The target is a putative geranylgeranyl pyrophosphate synthase from Bilateria.

Target sequence: MEEINICNDIPYSKNGDRDQDEKLLQPFKYILQVPGKHMREKLAKAFNYWLKIPSDKLNVIVEIVQILHNSSLLLDDIQDNSVLRRGIPVAHSIYGIPSTINAANYVIFIALEKTLSLDHPNATQVYTEQLLELHRGQGMEIYWRDNFLCPSESEYKQMTMKKTGGLFMLAVRLMQLFSDNKSDFSKIAGIIGLIFQIRDDYGNLMLKEFTENKSFCEDLTEGKFSFPIMHAIRNRPDDGQVMQILRLRTKDVDVKKYCVSLLEKFGSFAYTRETLENLVIEAKKEIDRLGGNPHLDALLNEFCNWNPPDREE

Starting minibinder sequence: GLPELFYMVLKWLIENPEVDPDLVFAAFFQADRDGGTNDEIFQEARAAVIRQGVSVDELDRMYRRLQ

This is the structural model for those sequences.
Amino acid sequence: MEEINICNDIPYSKNGDRDQDEKLLQPFKYILQVPGKHMREKLAKAFNYWLKIPSDKLNVIVEIVQILHNSSLLLDDIQDNSVLRRGIPVAHSIYGIPSTINAANYVIFIALEKTLSLDHPNATQVYTEQLLELHRGQGMEIYWRDNFLCPSESEYKQMTMKKTGGLFMLAVRLMQLFSDNKSDFSKIAGIIGLIFQIRDDYGNLMLKEFTENKSFCEDLTEGKFSFPIMHAIRNRPDDGQVMQILRLRTKDVDVKKYCVSLLEKFGSFAYTRETLENLVIEAKKEIDRLGGNPHLDALLNEFCNWNPPDREE
Amino acid sequence: GLPELFYMVLKWLIENPEVDPDLVFAAFFQADRDGGTNDEIFQEARAAVIRQGVSVDELDRMYRRLQ
């Protein structure tokens, strides 16, 4: 009687399974139906002014970063209890939390598979290091929020450079594997990450576009220590009002409007605008130190134009 | 709880804009830092409203309902 030979490896679907992937990737493909702003693609192309890598490598790296960005949005929406993403219902409200988590994790490994296809011996080390930093930044933001621990400005900036700057740095580091340019771009990537996040934090509370296209002051309902909120709490430690409003997790529009008036009275929005202006100046100095970059200059000027001061309606 | 008390006082202040909320919440949070009970915190906030010359009848009704 022949015995079954069990010396074979665990089965691997070398060519995948198209029908299964169509089912498993539904939550991920759902959010792709409304395109993002493609800022990470624009940044990668702007960095290629310095790095000068072949377009086929650049295209794969842009795909990796776009997959990871959209995966992070699926996870962020779950972690933040969001209702809308890009103007449509969040994926987990349609497909459920378990399927959305699995899809987000699955596409992280699809992005790793594309990273392997770059065929560079250091590519997976770069991928691993930057994904660890992304999770460290996100993890600390959740920790502060859920424990009502207001970070210092330095702690906020370190978290933001890991979370938001980390994807920019991943793109740059992967591109740099194929470039003769050995410059250290970590500072400019970090500054750009700060500009993006602080601008988003400001818009969530102040800009009419955010209030009409998203839930009004969603960061107050989430209880997030966004940059203007962090400034108010840190600079008025005996006041108590802003922290107590965060603890409410409120949907009450009148309470949110009151909080915005507090932030204005405390000078937190003025400080935020000043910080953004200074970061843009520091970014331009760093761009000049790196030899100049007209494409990156144009992108930074675009950021300045979206944020006119004191547009109250 | 303290968050519910804070919310109740804030909703009243929004409806009574003649009252300076900074003075009321200065008293509120000072009483909290002093280790006051919710009653003691409410009474200090209430006193700050009275010092501004405004009736506390509706505030008192809201506090009783919160209890």
């Amino acid at each position: 009687m022949e015995e079954i030979n069990i010396c074979n490896d665990i089965p691997y679907s070398k060519n995948g399974d198209r029908d299964q992937d169509e089912k498993l990737l539904q939550p991920f493909k759902y959010i792709l139906q409304v395109p993002g702003k493609h800022m990470r693609e624009k940044l990668a192309k702007a960095f290629n002014y310095w790095l000068k890598i072949p377009s086929d490598k650049l295209n794969v790296i842009v795909e990796i970063v776009q997959i990871l960005h959209n995966s992070s949005l699926l996870l962020d929406d779950i972690q933040d209890n969001s209702v809308l993403r890009r103007g449509i219902p969040v994926a987990h409200s349609i497909y459920g939390i378990p399927s959305t988590i699995n899809a987000a994790n699955y596409v992280i490994f699809i992005a790793l598979e594309k990273t392997l296809s770059l065929d560079h011996p250091n590519a997976t080390q770069v991928y691993t290091e930057q994904l660890l930093e992304l999770h460290r930044g996100q993890g600390m933001e959740i920790y502060w929020r859920d424990n009502f621990l207001c970070p210092s400005e330095s702690e906020y900036k370190q978290m933001t450079m890991k979370k938001t700057g980390g994807l920019f740095m991943l793109a740059v580091r992967l591109m740099q594997l194929f470039s003769d340019n050995k410059s250290d771009f970590s500072k400019i990537a970090g500054i750009i990450g700060l500009i993006f996040q602080i601008r988003d934090d400001y818009g969530n509370l102040m800009l009419k576009e955010f209030t009409e296209n998203k839930s009004f002051c969603e960061d107050l309902t989430e209880g997030k220590f966004s940059f203007p909120i962090m400034h108010a709490i840190r600079n008025r430690p005996d006041d108590g009002q802003v922290m107590q409003i965060l603890r409410l997790r409120t949907k009450d529009v009148d309470v949110k409007k009151y909080c915005v008036s507090l932030l204005e009275k405390f000078g937190s929005f003025a400080y935020t605008r000043e910080t953004l202006e200074n970061l843009v100046i520091e970014a331009k100095k760093e761009i000049d130190r790196l030899g100049g970059n007209p494409h990156l200059d144009a992108l930074l000027n675009e950021f300045c134009n979206w944020n006119p001061p004191d547009r109250e309606e | 709880g303290l968050p519910e008390l804070f919310y109740m006082v804030l909703k009243w202040l929004i409806e009574n804009p003649e009252v300076d909320p900074d003075l009321v919440f200065a008293a509120f949070f000072q009483a909290d830092r002093d280790g006051g009970t919710n009653d003691e915190i409410f009474q200090e906030a209430r006193a700050a409203v009275i010092r501004q010359g405004v009736s506390v009848d509706e505030l008192d009704r809201m506090y009783r309902r919160l209890q």

All structures and all changes in binding described here are computed predictions, not measurements.

The first variant, F29Y, adds a hydroxyl to the binder's Phe29, which lies in helix 2 against the target's Asp239, Gly240, Gln241 and Gln244. The swap probably leaves the binder holding the target less tightly. Tyr29 hydrogen-bonds to the Gly240 backbone and still meets Asp239, but loses both glutamines, suggesting that the new bond does not repay the lost packing.

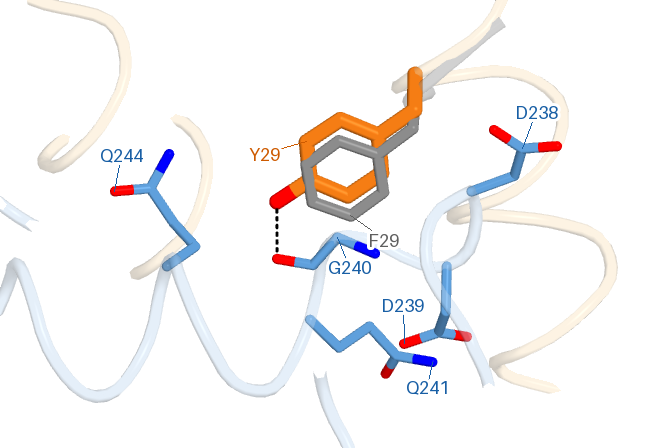
F29Y beside target residues Asp238 to Gln241 and Gln244, with the old side chain in gray, the new one in orange and the target's residues in blue. Only one of the repeated predictions is pictured each time, with dashes for its possible hydrogen bonds; the description keeps to bonds found in a majority of the models.

F29K replaces the same ring, which spans the target's Asp239 loop and the adjoining helix, with a flexible, positively charged chain. It is expected to weaken binding greatly. No reliable bound arrangement emerges, so the nearby aspartates apparently cannot make charge a substitute for a flat, nonpolar surface.

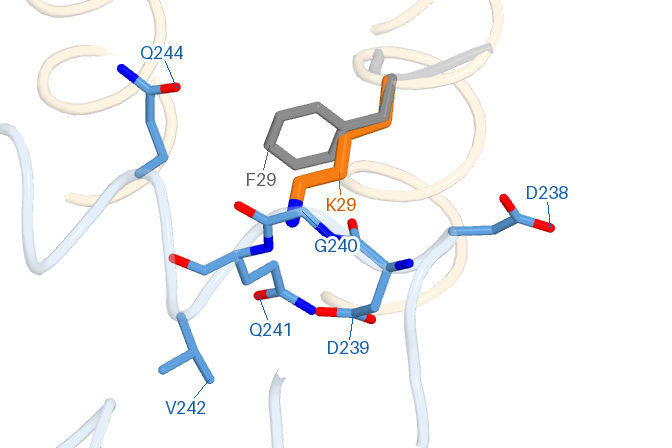
F29K laid onto the current lead's pose, with target residues Asp238 to Val242 and Gln244.

Y7D alters helix 1, where the binder's Tyr7 touches the target's Leu248 and Val255 and hydrogen-bonds to Asp252. Judged against the current lead, still the starting design, this variant's predicted hold is neither firmer nor looser. Asp7 reaches only Leu248, while the binder's Lys11 gains contact with Val255 and loses its salt bridge to Asp254. The tyrosine seems dispensable, but the swap is not kept.

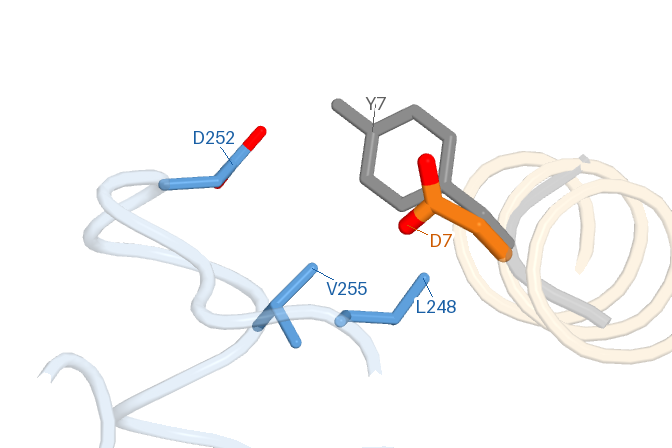
Y7D with the target's Leu248, Asp252 and Val255.

I14L moves the branch point of the binder's Ile14, a helix 1 residue resting on the target's Asp254 and Val255. With it in the sequence, computed affinity is essentially unchanged. Leu14 trades Val255 for Tyr258, and the binder's Leu2 settles against Gln244, but Leu10 leaves Ile245 and the Lys11 bridge to Asp254 lapses. These gains and losses may cancel, and isoleucine stays.

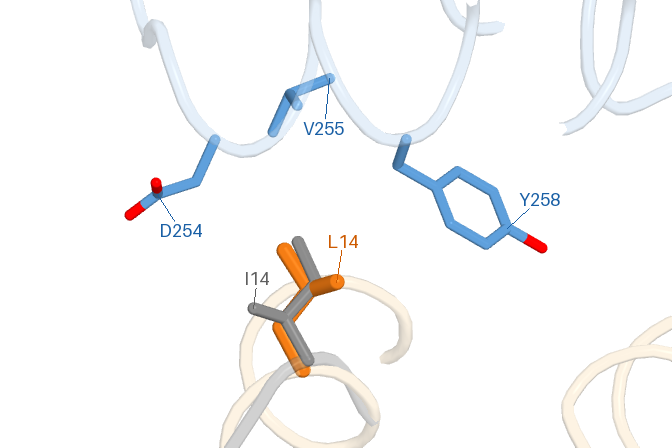
I14L with the target's Asp254, Val255 and Tyr258.

F29R puts arginine where the binder's phenylalanine covers the target's Asp239 to Gln241 and Gln244. Introducing it sharply lowers predicted affinity. As with lysine, the complex cannot be modelled with confidence. Taken with the milder loss for tyrosine, this suggests that the site favors an aromatic ring, preferably one without a polar tip.

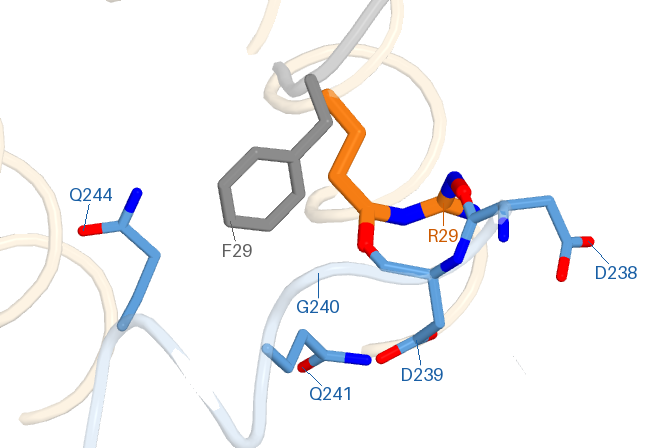
F29R with target residues Asp238 to Gln241 and Gln244.

F6Q makes a polar residue of the binder's Phe6, which extends from helix 1 onto the target's Gln241, Gln244, Ile245 and Leu248. Predicted affinity for this variant is severely compromised. It has no dependable placement on the target, plausibly because an amide is a poor cover for the hydrophobic Ile245 and Leu248.

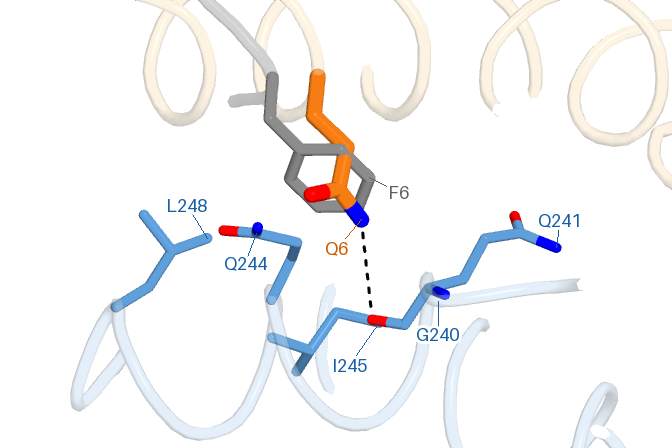
F6Q with the target's Gly240, Gln241, Gln244, Ile245 and Leu248.

F6A instead trims the ring on that stretch of target helix down to a methyl group. This probably leaves the binder attached far less tightly. The binding mode is again uncertain. Since alanine is nonpolar, avoiding polarity seems insufficient here, and the bulk of the ring is likely needed too.

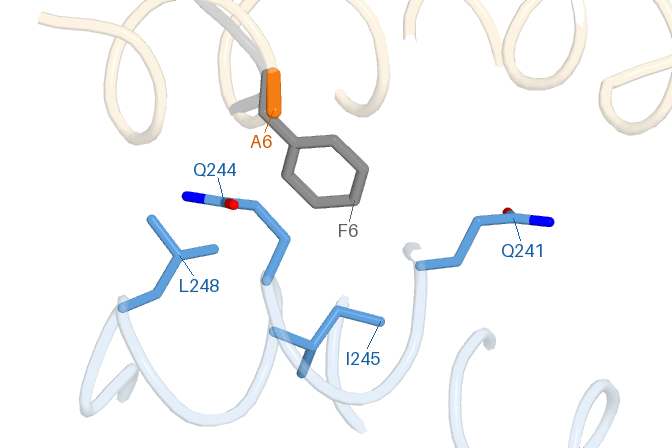
F6A laid onto the current lead's pose, with the target's Gln241, Gln244, Ile245 and Leu248.

L2F enlarges the binder's Leu2, which sits at the start of helix 1 and only grazes the target's Gln244. The swap is expected to improve binding, and the variant becomes the current lead. Phe2 rests properly on Gln244, perhaps because a broad ring offers the glutamine more surface. Elsewhere, the binder's Ile14 gains contact with Tyr258, and Arg33 loses its hydrogen bond to the Asp238 backbone.

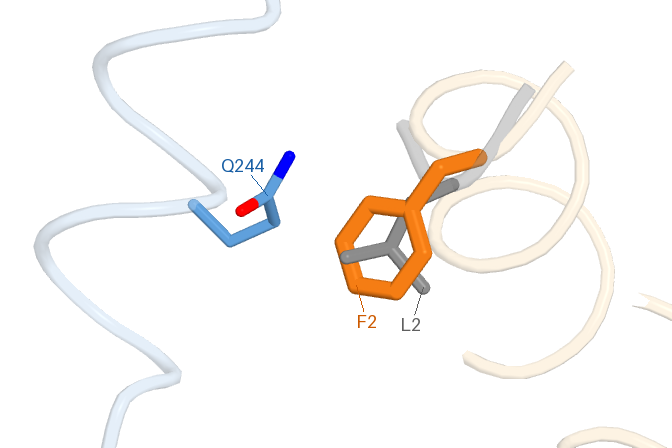
L2F with the target's Gln244.

I14Y, made with Phe2 in place, sets a phenol ring where the binder's Ile14 now touches the target's Asp254, Val255 and Tyr258. Relative to the current lead, the modelled hold is much looser. No trustworthy complex is obtained. Because leucine was tolerated earlier, the site may accept a medium aliphatic chain but lack room for tyrosine.

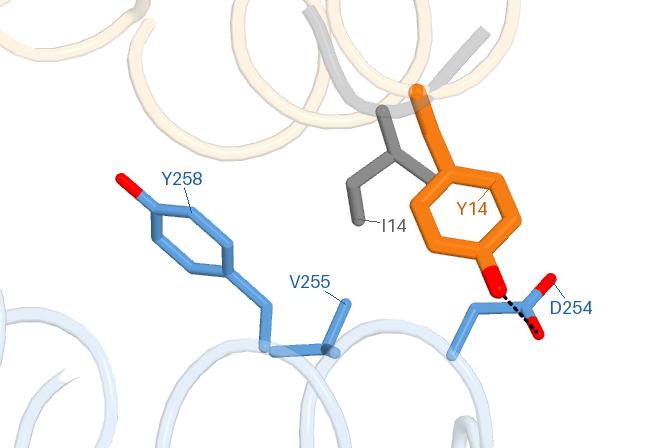
I14Y with the target's Asp254, Val255 and Tyr258.

P3S replaces the binder's Pro3, which makes only glancing contact with the target's Leu248. Once serine is present, predicted affinity is higher, and this variant, carrying L2F/P3S, becomes the current lead. Ser3 hydrogen-bonds to Gln244, and the binder's Arg33 regains its bond to the Asp238 backbone. The benefit may come from giving Gln244 a polar partner beside the rings of Phe2, Phe6 and Phe29.

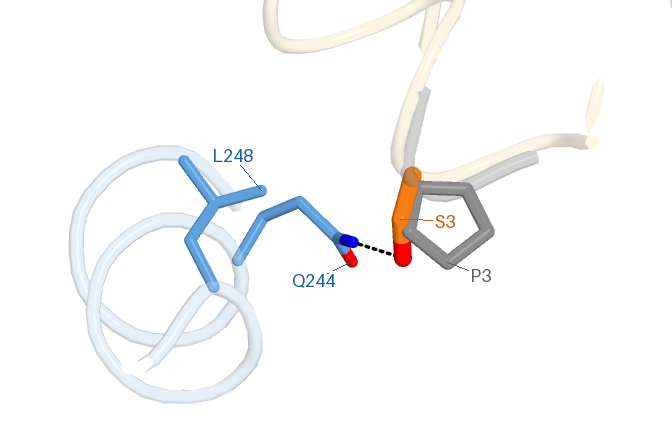
P3S with the target's Gln244 and Leu248.

F25L exchanges the binder's Phe25, which lies in helix 2 against the target's Gln241, for a smaller aliphatic residue. Introducing it greatly reduces computed affinity. Leu25 still touches Gln241, so the contacts do not explain the loss. The ring might cover the glutamine better or help brace the binder's own helices.

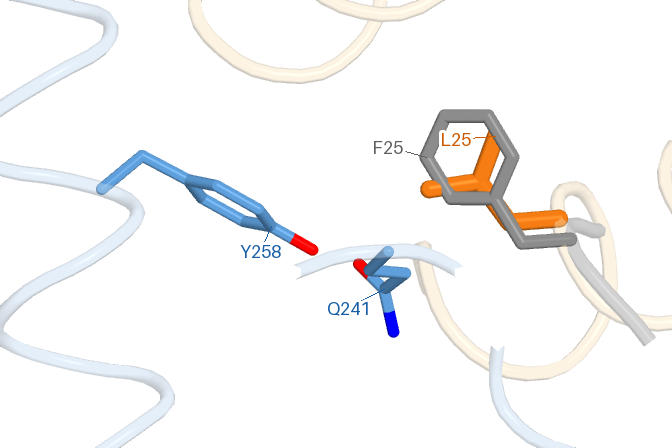
F25L with the target's Gln241 and Tyr258.

K11F removes the charge of the binder's Lys11, a helix 1 residue that lies against the target's Asp252 and forms salt bridges with it and Asp254. Predicted affinity falls steeply. Phe11 finds no lasting partner on the target, Tyr7 loses its hydrogen bond to Asp252, and Ile14 slips off Tyr258. A nonpolar ring appears ill suited to this acidic patch, and the disturbance spreads to its neighbors.

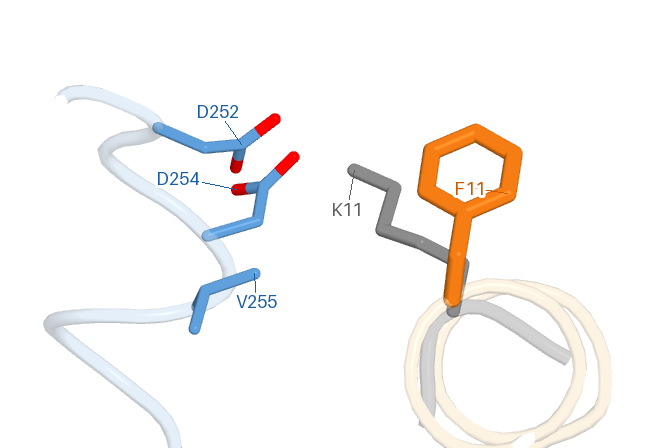
K11F with the target's Asp252, Asp254 and Val255.

R33I places a branched hydrocarbon in helix 2, where the binder's Arg33 hydrogen-bonds to the backbone of the target's Asp238. The binder probably holds the target about as tightly as before. Ile33 makes no persistent contact, implying that this peripheral bond contributes little, as its loss in the L2F variant also suggests. The current lead keeps its arginine.

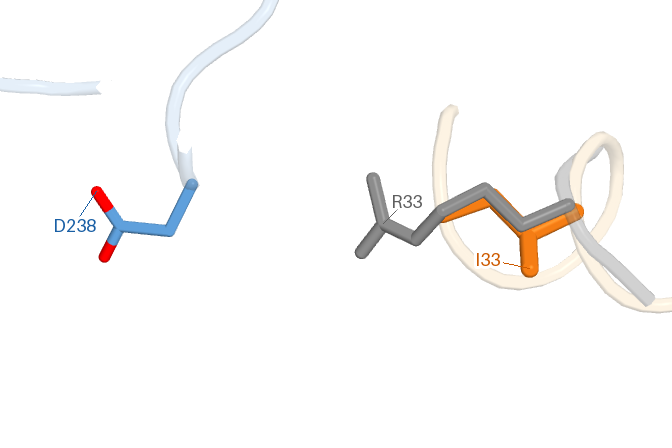
R33I with the target's Asp238.

F2V shortens the binder's Phe2, the ring lying on the target's Gln244, to a small branched side chain. It is expected to weaken binding substantially. The variant cannot be confidently positioned, and valine may simply be too short to cover the glutamine.

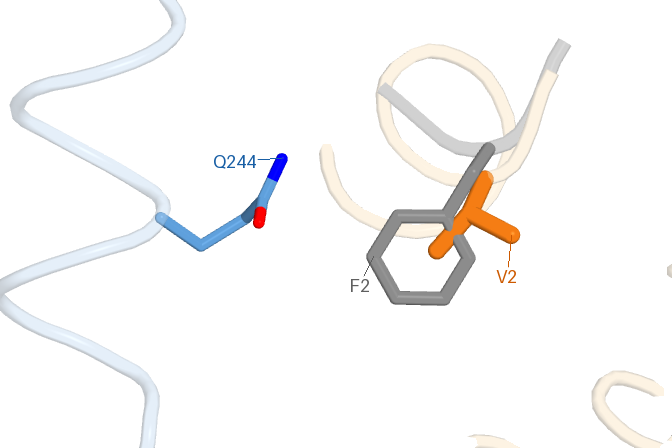
F2V laid onto the current lead's pose, with the target's Gln244.

F2L restores the original leucine in place of that ring on Gln244, while retaining Ser3. Against the current lead, the predicted hold is far looser. No convincing bound arrangement is found, although the starting design had one with Leu2 beside Pro3. Position 2 evidently favors the ring, and the benefit of serine may depend on it.

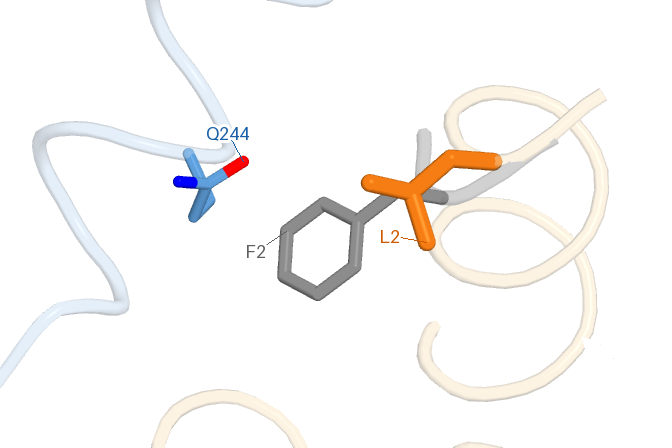
F2L with the target's Gln244.

K11Y offers a hydroxyl-bearing ring in place of the lysine that pairs with the target's Asp252 and Asp254. With this swap, computed affinity is much lower. Tyr11 merely brushes Asp252. Both aromatic replacements thus point to a need for positive charge or a slender, flexible chain. The Asp254 bridge alone seems less important, since Y7D and I14L lose it at no clear net cost.

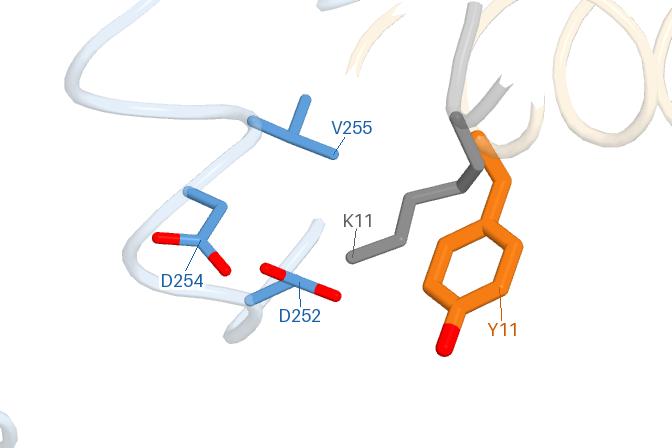
K11Y with the target's Asp252, Asp254 and Val255.

The best design overall is L2F/P3S, which has a confidently modelled interface and is predicted to bind far better than the starting design.

Final sequence: GFSELFYMVLKWLIENPEVDPDLVFAAFFQADRDGGTNDEIFQEARAAVIRQGVSVDELDRMYRRLQ

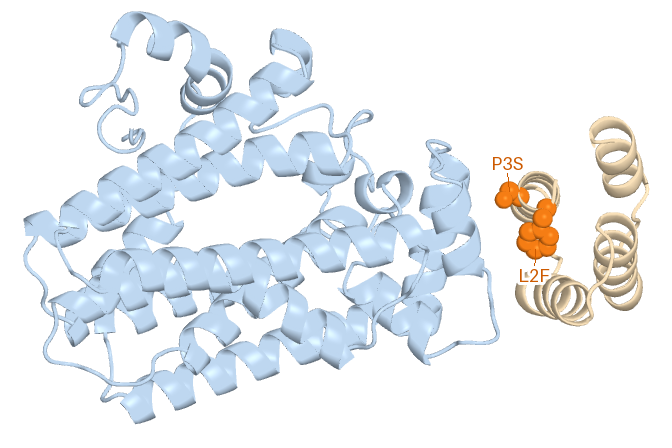
The whole final complex, with the target in pale blue, the binder in pale orange and the side chains changed by L2F/P3S as orange spheres.

The predictions favor a binder that covers the target's Gln241, Gln244, Ile245 and Leu248 with aromatic rings. Phenylalanine is preferred over every replacement tried at binder positions 2, 6, 25 and 29, and a serine at position 3, next to Phe2, adds a hydrogen bond to Gln244. Farther along helix 1, they favor lysine at position 11, facing the target's Asp252 and Asp254, and a medium aliphatic residue at position 14, near Val255 and Tyr258. The binder's Tyr7 and Arg33 each tolerate the swap tried, while Leu10, Pro21 and Asp22 contact the target but remain untested. The changes predicted to cost binding, and so to be avoided, are smaller side chains at positions 2, 6 and 25, an amide at position 6, a positive charge or ring hydroxyl at position 29, and aromatic rings at positions 11 and 14.